Target, an ATP synthase F1 complex delta/epsilon subunit N-terminal domain-containing protein from the unclassified Microgenomates group: MIDSKPLSVTILNSESLVATQMATSVTSYNHLGIFDILPRHENFISIIQKQIIIHGVDGKDTAYDINKGVLKVSDDKVDIYLETVTKTATY

Starting minibinder, 68 residues: GIEYLEQKFFDVDEGEYTTILISIESLDNAKLKQEDGKTRMTIYDEDGNEHDVEITDKDLQEIAKKLN

Modelled complex:
């Protein structure tokens, strides 16, 4: 497994594309707590809450405050479906 | 407690759209399969019955709205 393969992250709200970005990983929260999404071959859905942090391939982290949302991982593509989202920081 | 939501999915075995009352817990970590350019998954209704469904970006947007 080559760990350098990036994720293609897309964040959508009800009507529009909020962000599109290449990332080394994504961090969010489910009902059990914080978790990370790394490049891998498994495809799944997760119910996420609180915050999304995108760890960009450029070494910059971008944070978004969210309510509850749906995260889909498919073939190193991460699609995130939200109702309300606020960008809070870029480092 | 466990929350439920009502969602209309295309049921692969029936070949038609079906409204399913599913637990939010059964959606979490649901595994996806890509077949013929379509995304499919297995979900469970409130009675524990298994459904193989097709899922679209619109379906996920609708679910996200119902969560809030």

The site lies mostly on target strands, where I45, I47, V70 and Y81 offer a hydrophobic surface beside K72 and S74. A binder loop hydrogen-bonds to the backbone of target N43 and I45, while a binder helix covers target V70 and Y81. Every structure and outcome here is computed, and none has been measured. Each variant makes swaps in the parent sequence, the best binder so far.

Does L60→V/A64→S weaken or strengthen binding? Both helix residues touch target Y81, and the leucine also meets V70 and K72.

It weakens predicted binding. Serine hydrogen-bonds to the backbone of target Y81, but valine no longer reaches K72, and neighboring contacts disappear. Smaller or more polar side chains probably cover this surface less well.

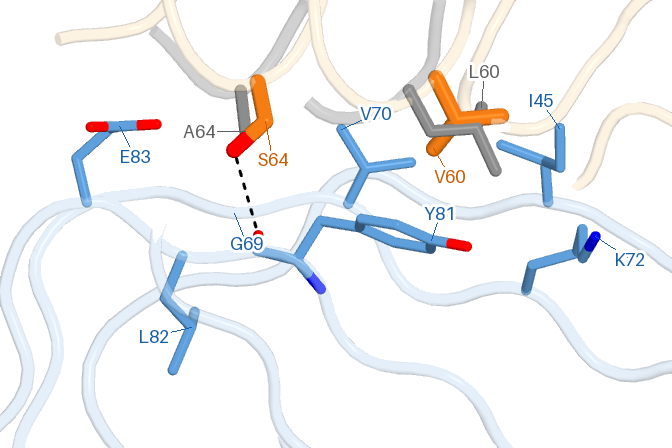
A64→S/L60→V near target V70, K72 and Y81, with old side chains gray, new ones orange and target residues blue. Here and below, any dashes link polar atoms that lie close in one sampled model; the text counts only contacts that most of the models share.

How does binding shift, if at all, with M41→S/N68→K? The strand methionine touches target I45, while the terminal asparagine meets target E83 and hydrogen-bonds to the backbone of K68.

Predicted binding hardly shifts, so the parent sequence stays. Serine makes no lasting contact and lysine only grazes target K68, suggesting that the old contacts are dispensable here.

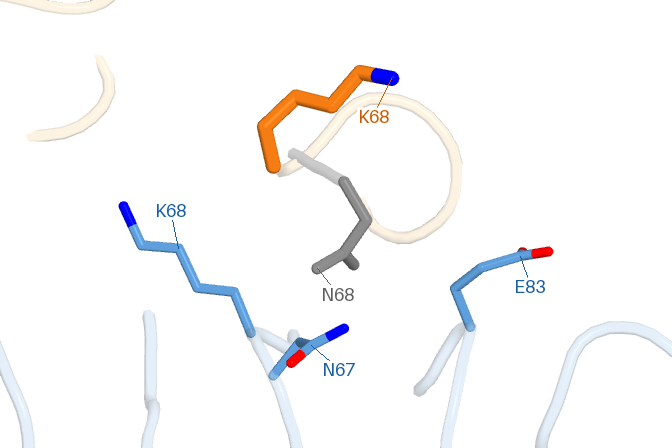
N68→K beside target N67, K68 and E83.

Does L32→I/I55→V/D57→E/Q61→L reduce binding? The loop leucine lies against target N43, F44, I45 and K72, and the strand isoleucine skims I45. On the helix, aspartate and glutamine touch target Y81, with the aspartate also pairing with K72 and sitting near the negative D79.

No, predicted binding increases, and this becomes the parent sequence. Binder I32 keeps the same partners and V55 has none. Binder E57 loses both charge interactions but reaches target L12, while binder L61 spreads over target L12, N13 and Y81. Broader nonpolar contact may help, though no swap is tested alone.

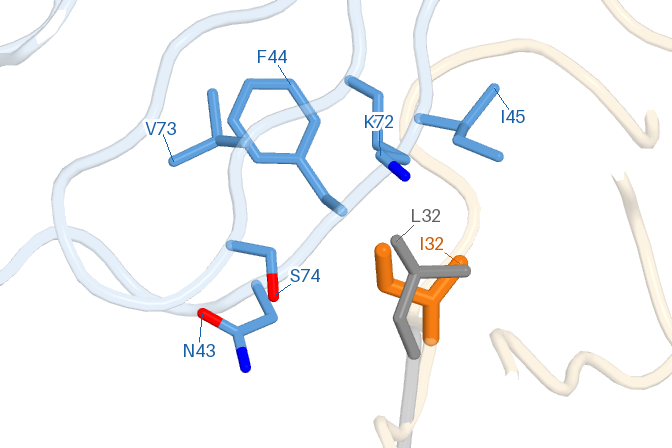
L32→I among target N43, F44, I45 and K72.

Is binding weaker or stronger with K31→F/L60→R/L61→I/L67→E? The loop lysine brushes target E42 to F44. The three helix leucines cover, respectively, target I45, K72 and Y81; L12, N13 and Y81; and I47 and K68.

It is predicted to be far weaker. The binder cannot be placed reliably, so its new contacts are unknown. Two new charges on a hydrophobic helix face are a plausible cause.

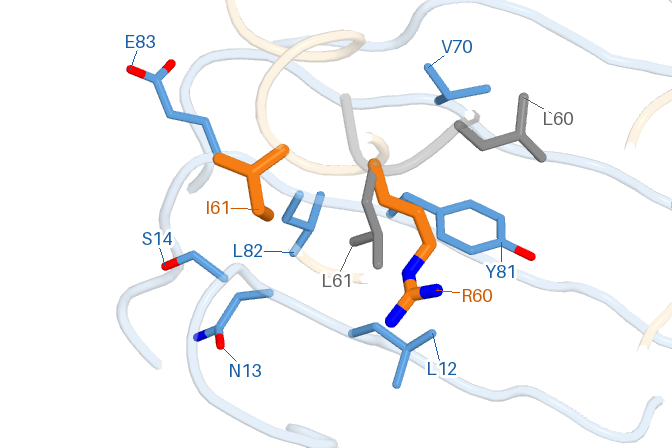
L61→I/L60→R near target L12, V70 and Y81.

Which way, if either, does I32→A/L61→Y move binding? The isoleucine contacts target N43 to I45 and K72, and the leucine target L12, N13 and Y81.

Predicted binding moves downward. Alanine keeps the backbone hydrogen bond but loses target K72, and tyrosine lies against target S14 and E15 instead. One may be too small for its space and the other too bulky.

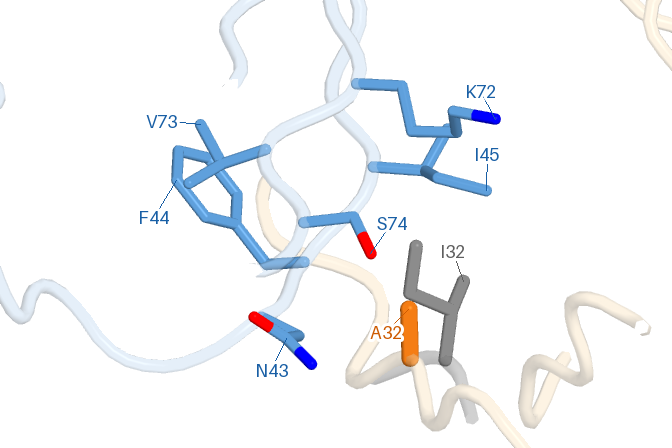
I32→A beside target N43, F44, I45 and K72.

Does I24→V/Q34→E lower binding? The loop isoleucine rests on target I47, and the strand glutamine hydrogen-bonds to target S74.

No, it raises predicted binding, and both swaps carry forward. Valine only brushes target I47, while glutamate keeps the hydrogen bond and adds a salt bridge to target K72. That charge pairing is the likelier contributor.

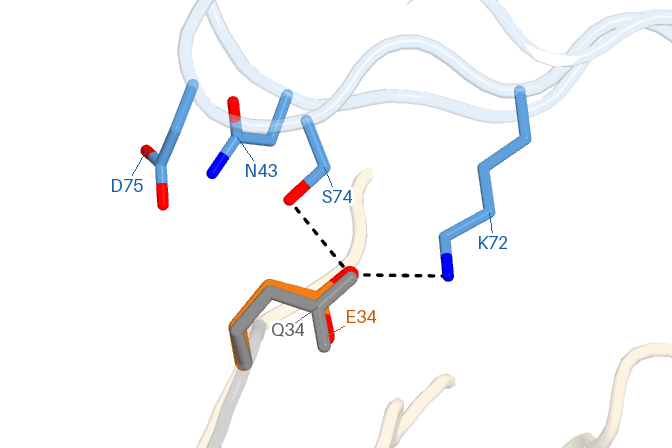
Q34→E with target K72 and S74.

Does L60→K/N68→W weaken or strengthen binding? The leucine sits against target I45, K72 and Y81, and the asparagine bonds to the backbone of target K68.

It greatly weakens predicted binding, leaving no trustworthy placement. Burying a lysine near the positive target K72 would probably be costly, though the tryptophan may contribute.

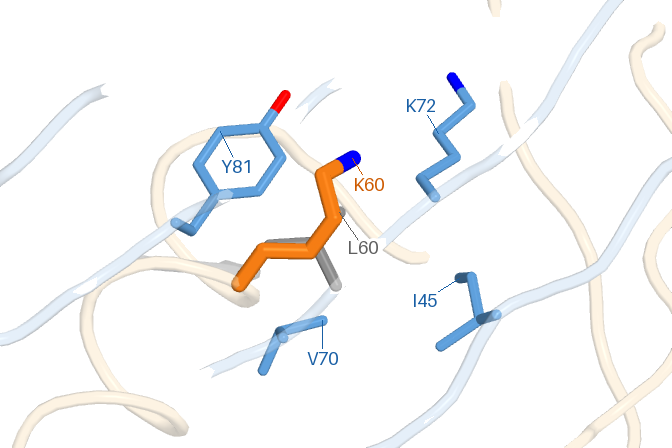
L60→K near target I45, V70, K72 and Y81.

How does binding respond to I32→H/N68→T? The old residues hydrogen-bond to the target backbone at N43 and K68, respectively, and the isoleucine also nestles against target F44, I45 and K72.

It shifts downward in the prediction. Both hydrogen bonds vanish, although histidine finds the backbone of target V73 and threonine touches target N67. A polar ring may disturb how the loop sits.

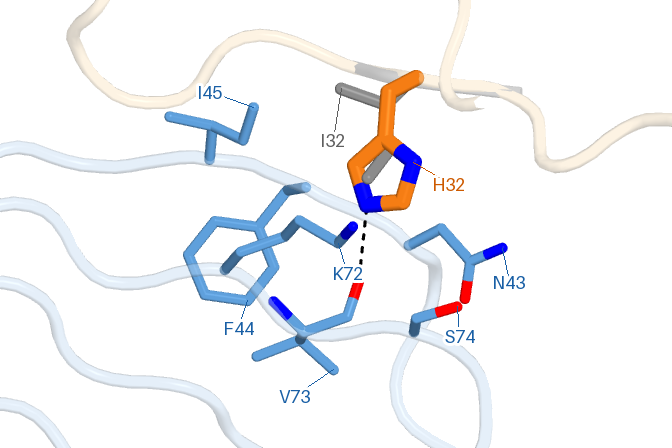
I32→H among target N43, I45, K72 and V73.

Does A64→L/K65→P reduce binding? In the helix, the alanine touches target Y81 and L82, while the lysine skims target S14 and E83.

Yes, predicted binding falls. Leucine adds target G69 and V70, but other helix contacts are lost. Proline, which lacks a backbone NH, may distort the helix, or the larger leucine may crowd it.

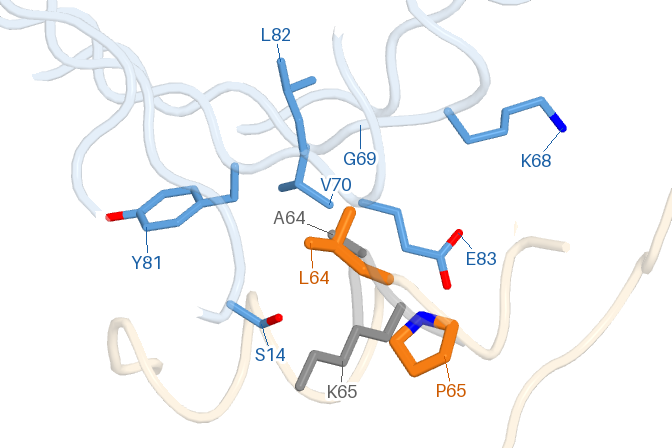
A64→L/K65→P beside target V70, Y81, L82 and E83.

Does E34→R/N68→P loosen or tighten binding? The glutamate pairs with target K72 and S74, and the asparagine contacts target K68.

It loosens modelled binding. Proline retains a backbone hydrogen bond to target K68, but arginine only grazes target S74 and D75, and binder T39 loses target K72. Replacing a salt bridge with like charges probably hurts.

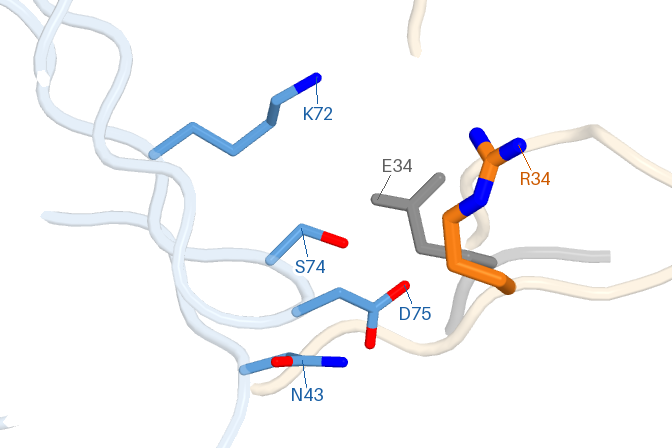
E34→R near target K72, S74 and D75.

How does binding shift, if at all, with N29→D/K31→Y? The asparagine's backbone bonds to target I45 and S46, and the lysine lightly meets target E42 to F44.

Predicted binding holds about steady, and the parent sequence is kept. Aspartate preserves both bonds, as suits a position that works through its backbone. Tyrosine adds a hydrogen bond to target E42 without evident net benefit.

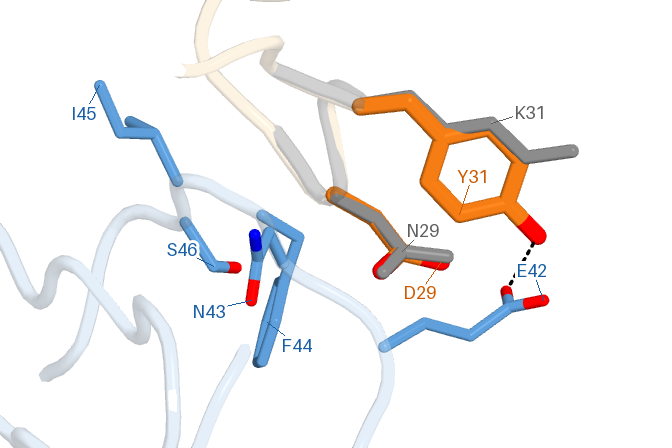
N29→D/K31→Y along target E42, I45 and S46.

Does D28→E/I32→S diminish binding? The loop aspartate hydrogen-bonds to target H31 and S46, and the isoleucine fills the space by target F44, I45 and K72.

Yes, it diminishes predicted binding. Glutamate keeps target H31, while serine bonds to the backbone of target F44 but retains side-chain packing only with I45. Binder N29 loses its backbone bonds and binder E34 its salt bridge, suggesting an unsettled loop.

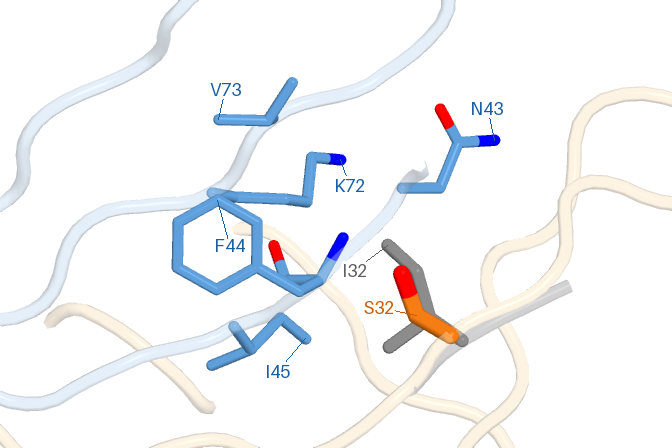
I32→S beside target F44, I45 and K72.

Does I22→V/L60→W weaken or strengthen binding? The strand isoleucine has no regular target partner, while the leucine touches target I45, K72 and Y81.

It strengthens predicted binding, giving a new parent sequence. Valine also stays off the interface, and tryptophan covers target I45, V70 and Y81. Its broad ring probably fills this patch better, though an indirect effect of the valine remains possible.

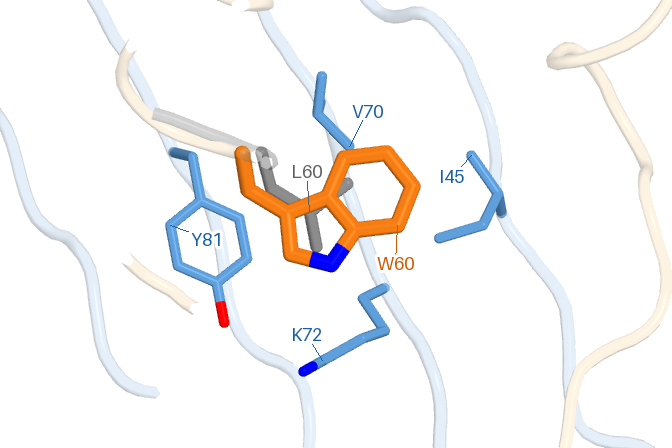
L60→W with target I45, V70, K72 and Y81.

What happens to binding with N29→R/L61→E? The asparagine pairs with the backbone of target I45, and the leucine covers target L12, N13, S14 and Y81.

Computed binding shifts downward. Arginine keeps the backbone bond and adds target F44. Glutamate leaves target L12 and sits near target E15, so repulsion and lost packing are likely causes.

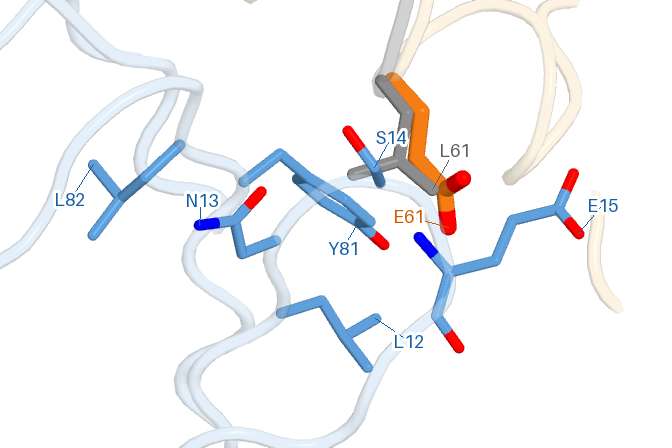
L61→E near target L12, E15 and Y81.

Does E34→L/M41→W reduce binding? The glutamate forms the salt bridge with target K72, and the methionine touches target I45.

Yes, predicted binding drops sharply. Leucine meets target S74 and D75 but cannot pair with a charge. Tryptophan stays on target I45, while binder I32 loses its backbone bond to target N43. The missing charge and added bulk may both matter.

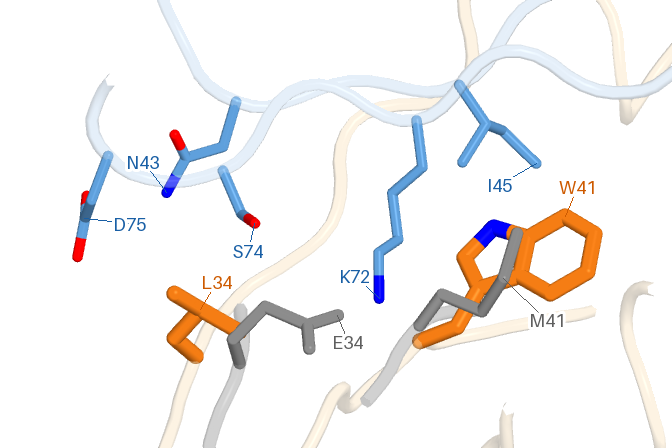
E34→L/M41→W among target I45, K72, S74 and D75.

Is binding weaker or stronger with L61→A/L67→I? The first leucine covers target L12 to S14 and Y81, and the second target I47, K68 and G69.

It is predicted to be weaker. Alanine scarcely reaches target E15 and Y81, and isoleucine loses target I47. The helix probably buries less hydrophobic surface.

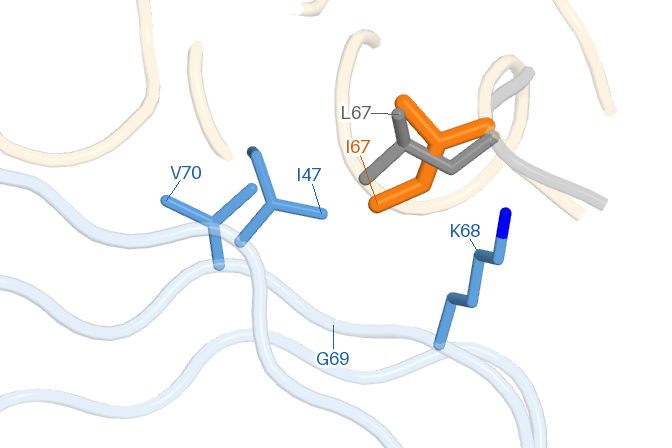
L67→I beside target I47, K68 and G69.

How does binding shift, if at all, with L27→I/E34→R? The loop leucine brushes target I45 and I47, and the glutamate engages target K72 and S74.

It shifts far downward in the prediction, and the binder docks differently, with isoleucine grazing target I45 and K72 and arginine on target L12. Charge reversal beside target K72 plausibly disfavors the earlier arrangement.

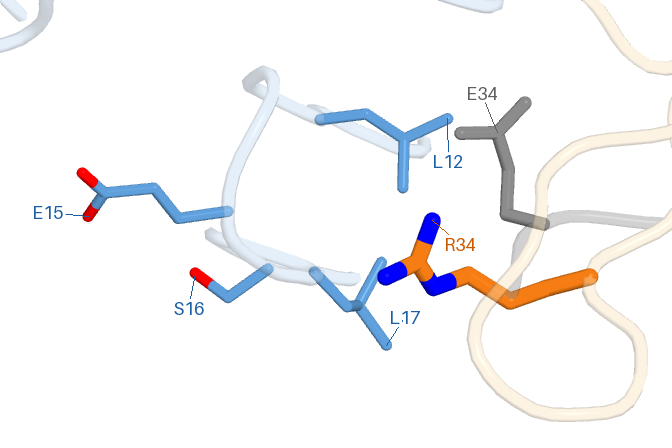
E34→R near target L12, E15, S16 and L17, with the old binder laid onto the new pose.

The best design is the I22→V/L60→W variant, which also inherits L32→I/I55→V/D57→E/Q61→L and I24→V/Q34→E. It is predicted to bind far better than the start, with a confidently modelled interface.

Its sequence: GIEYLEQKFFDVDEGEYTTILVSVESLDNAKIKEEDGKTRMTIYDEDGNEHDVEVTEKDWLEIAKKLN

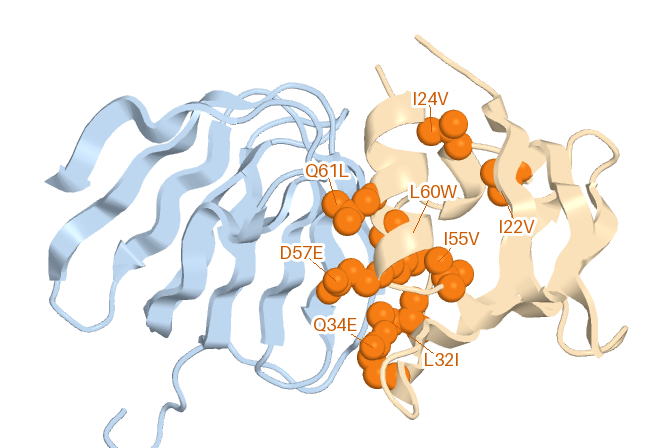
The final complex, with the target pale blue, the binder pale orange and side chains that differ from the start as orange spheres.

Because swaps come in groups, preferences at single positions are inferences. The predictions favor a binder loop that pairs with the backbone of target N43 and I45, with a branched hydrophobe such as isoleucine at position 32, and a glutamate at binder position 34 facing target K72. On the binder helix, they favor tryptophan at 60 over target I45, V70 and Y81, leucine at 61 by target L12, alanine at 64, and leucine at 67 against target I47. They disfavor charges at binder positions 60, 61 and 67, small or polar side chains at 32, arginine or leucine at 34, and proline within the helix.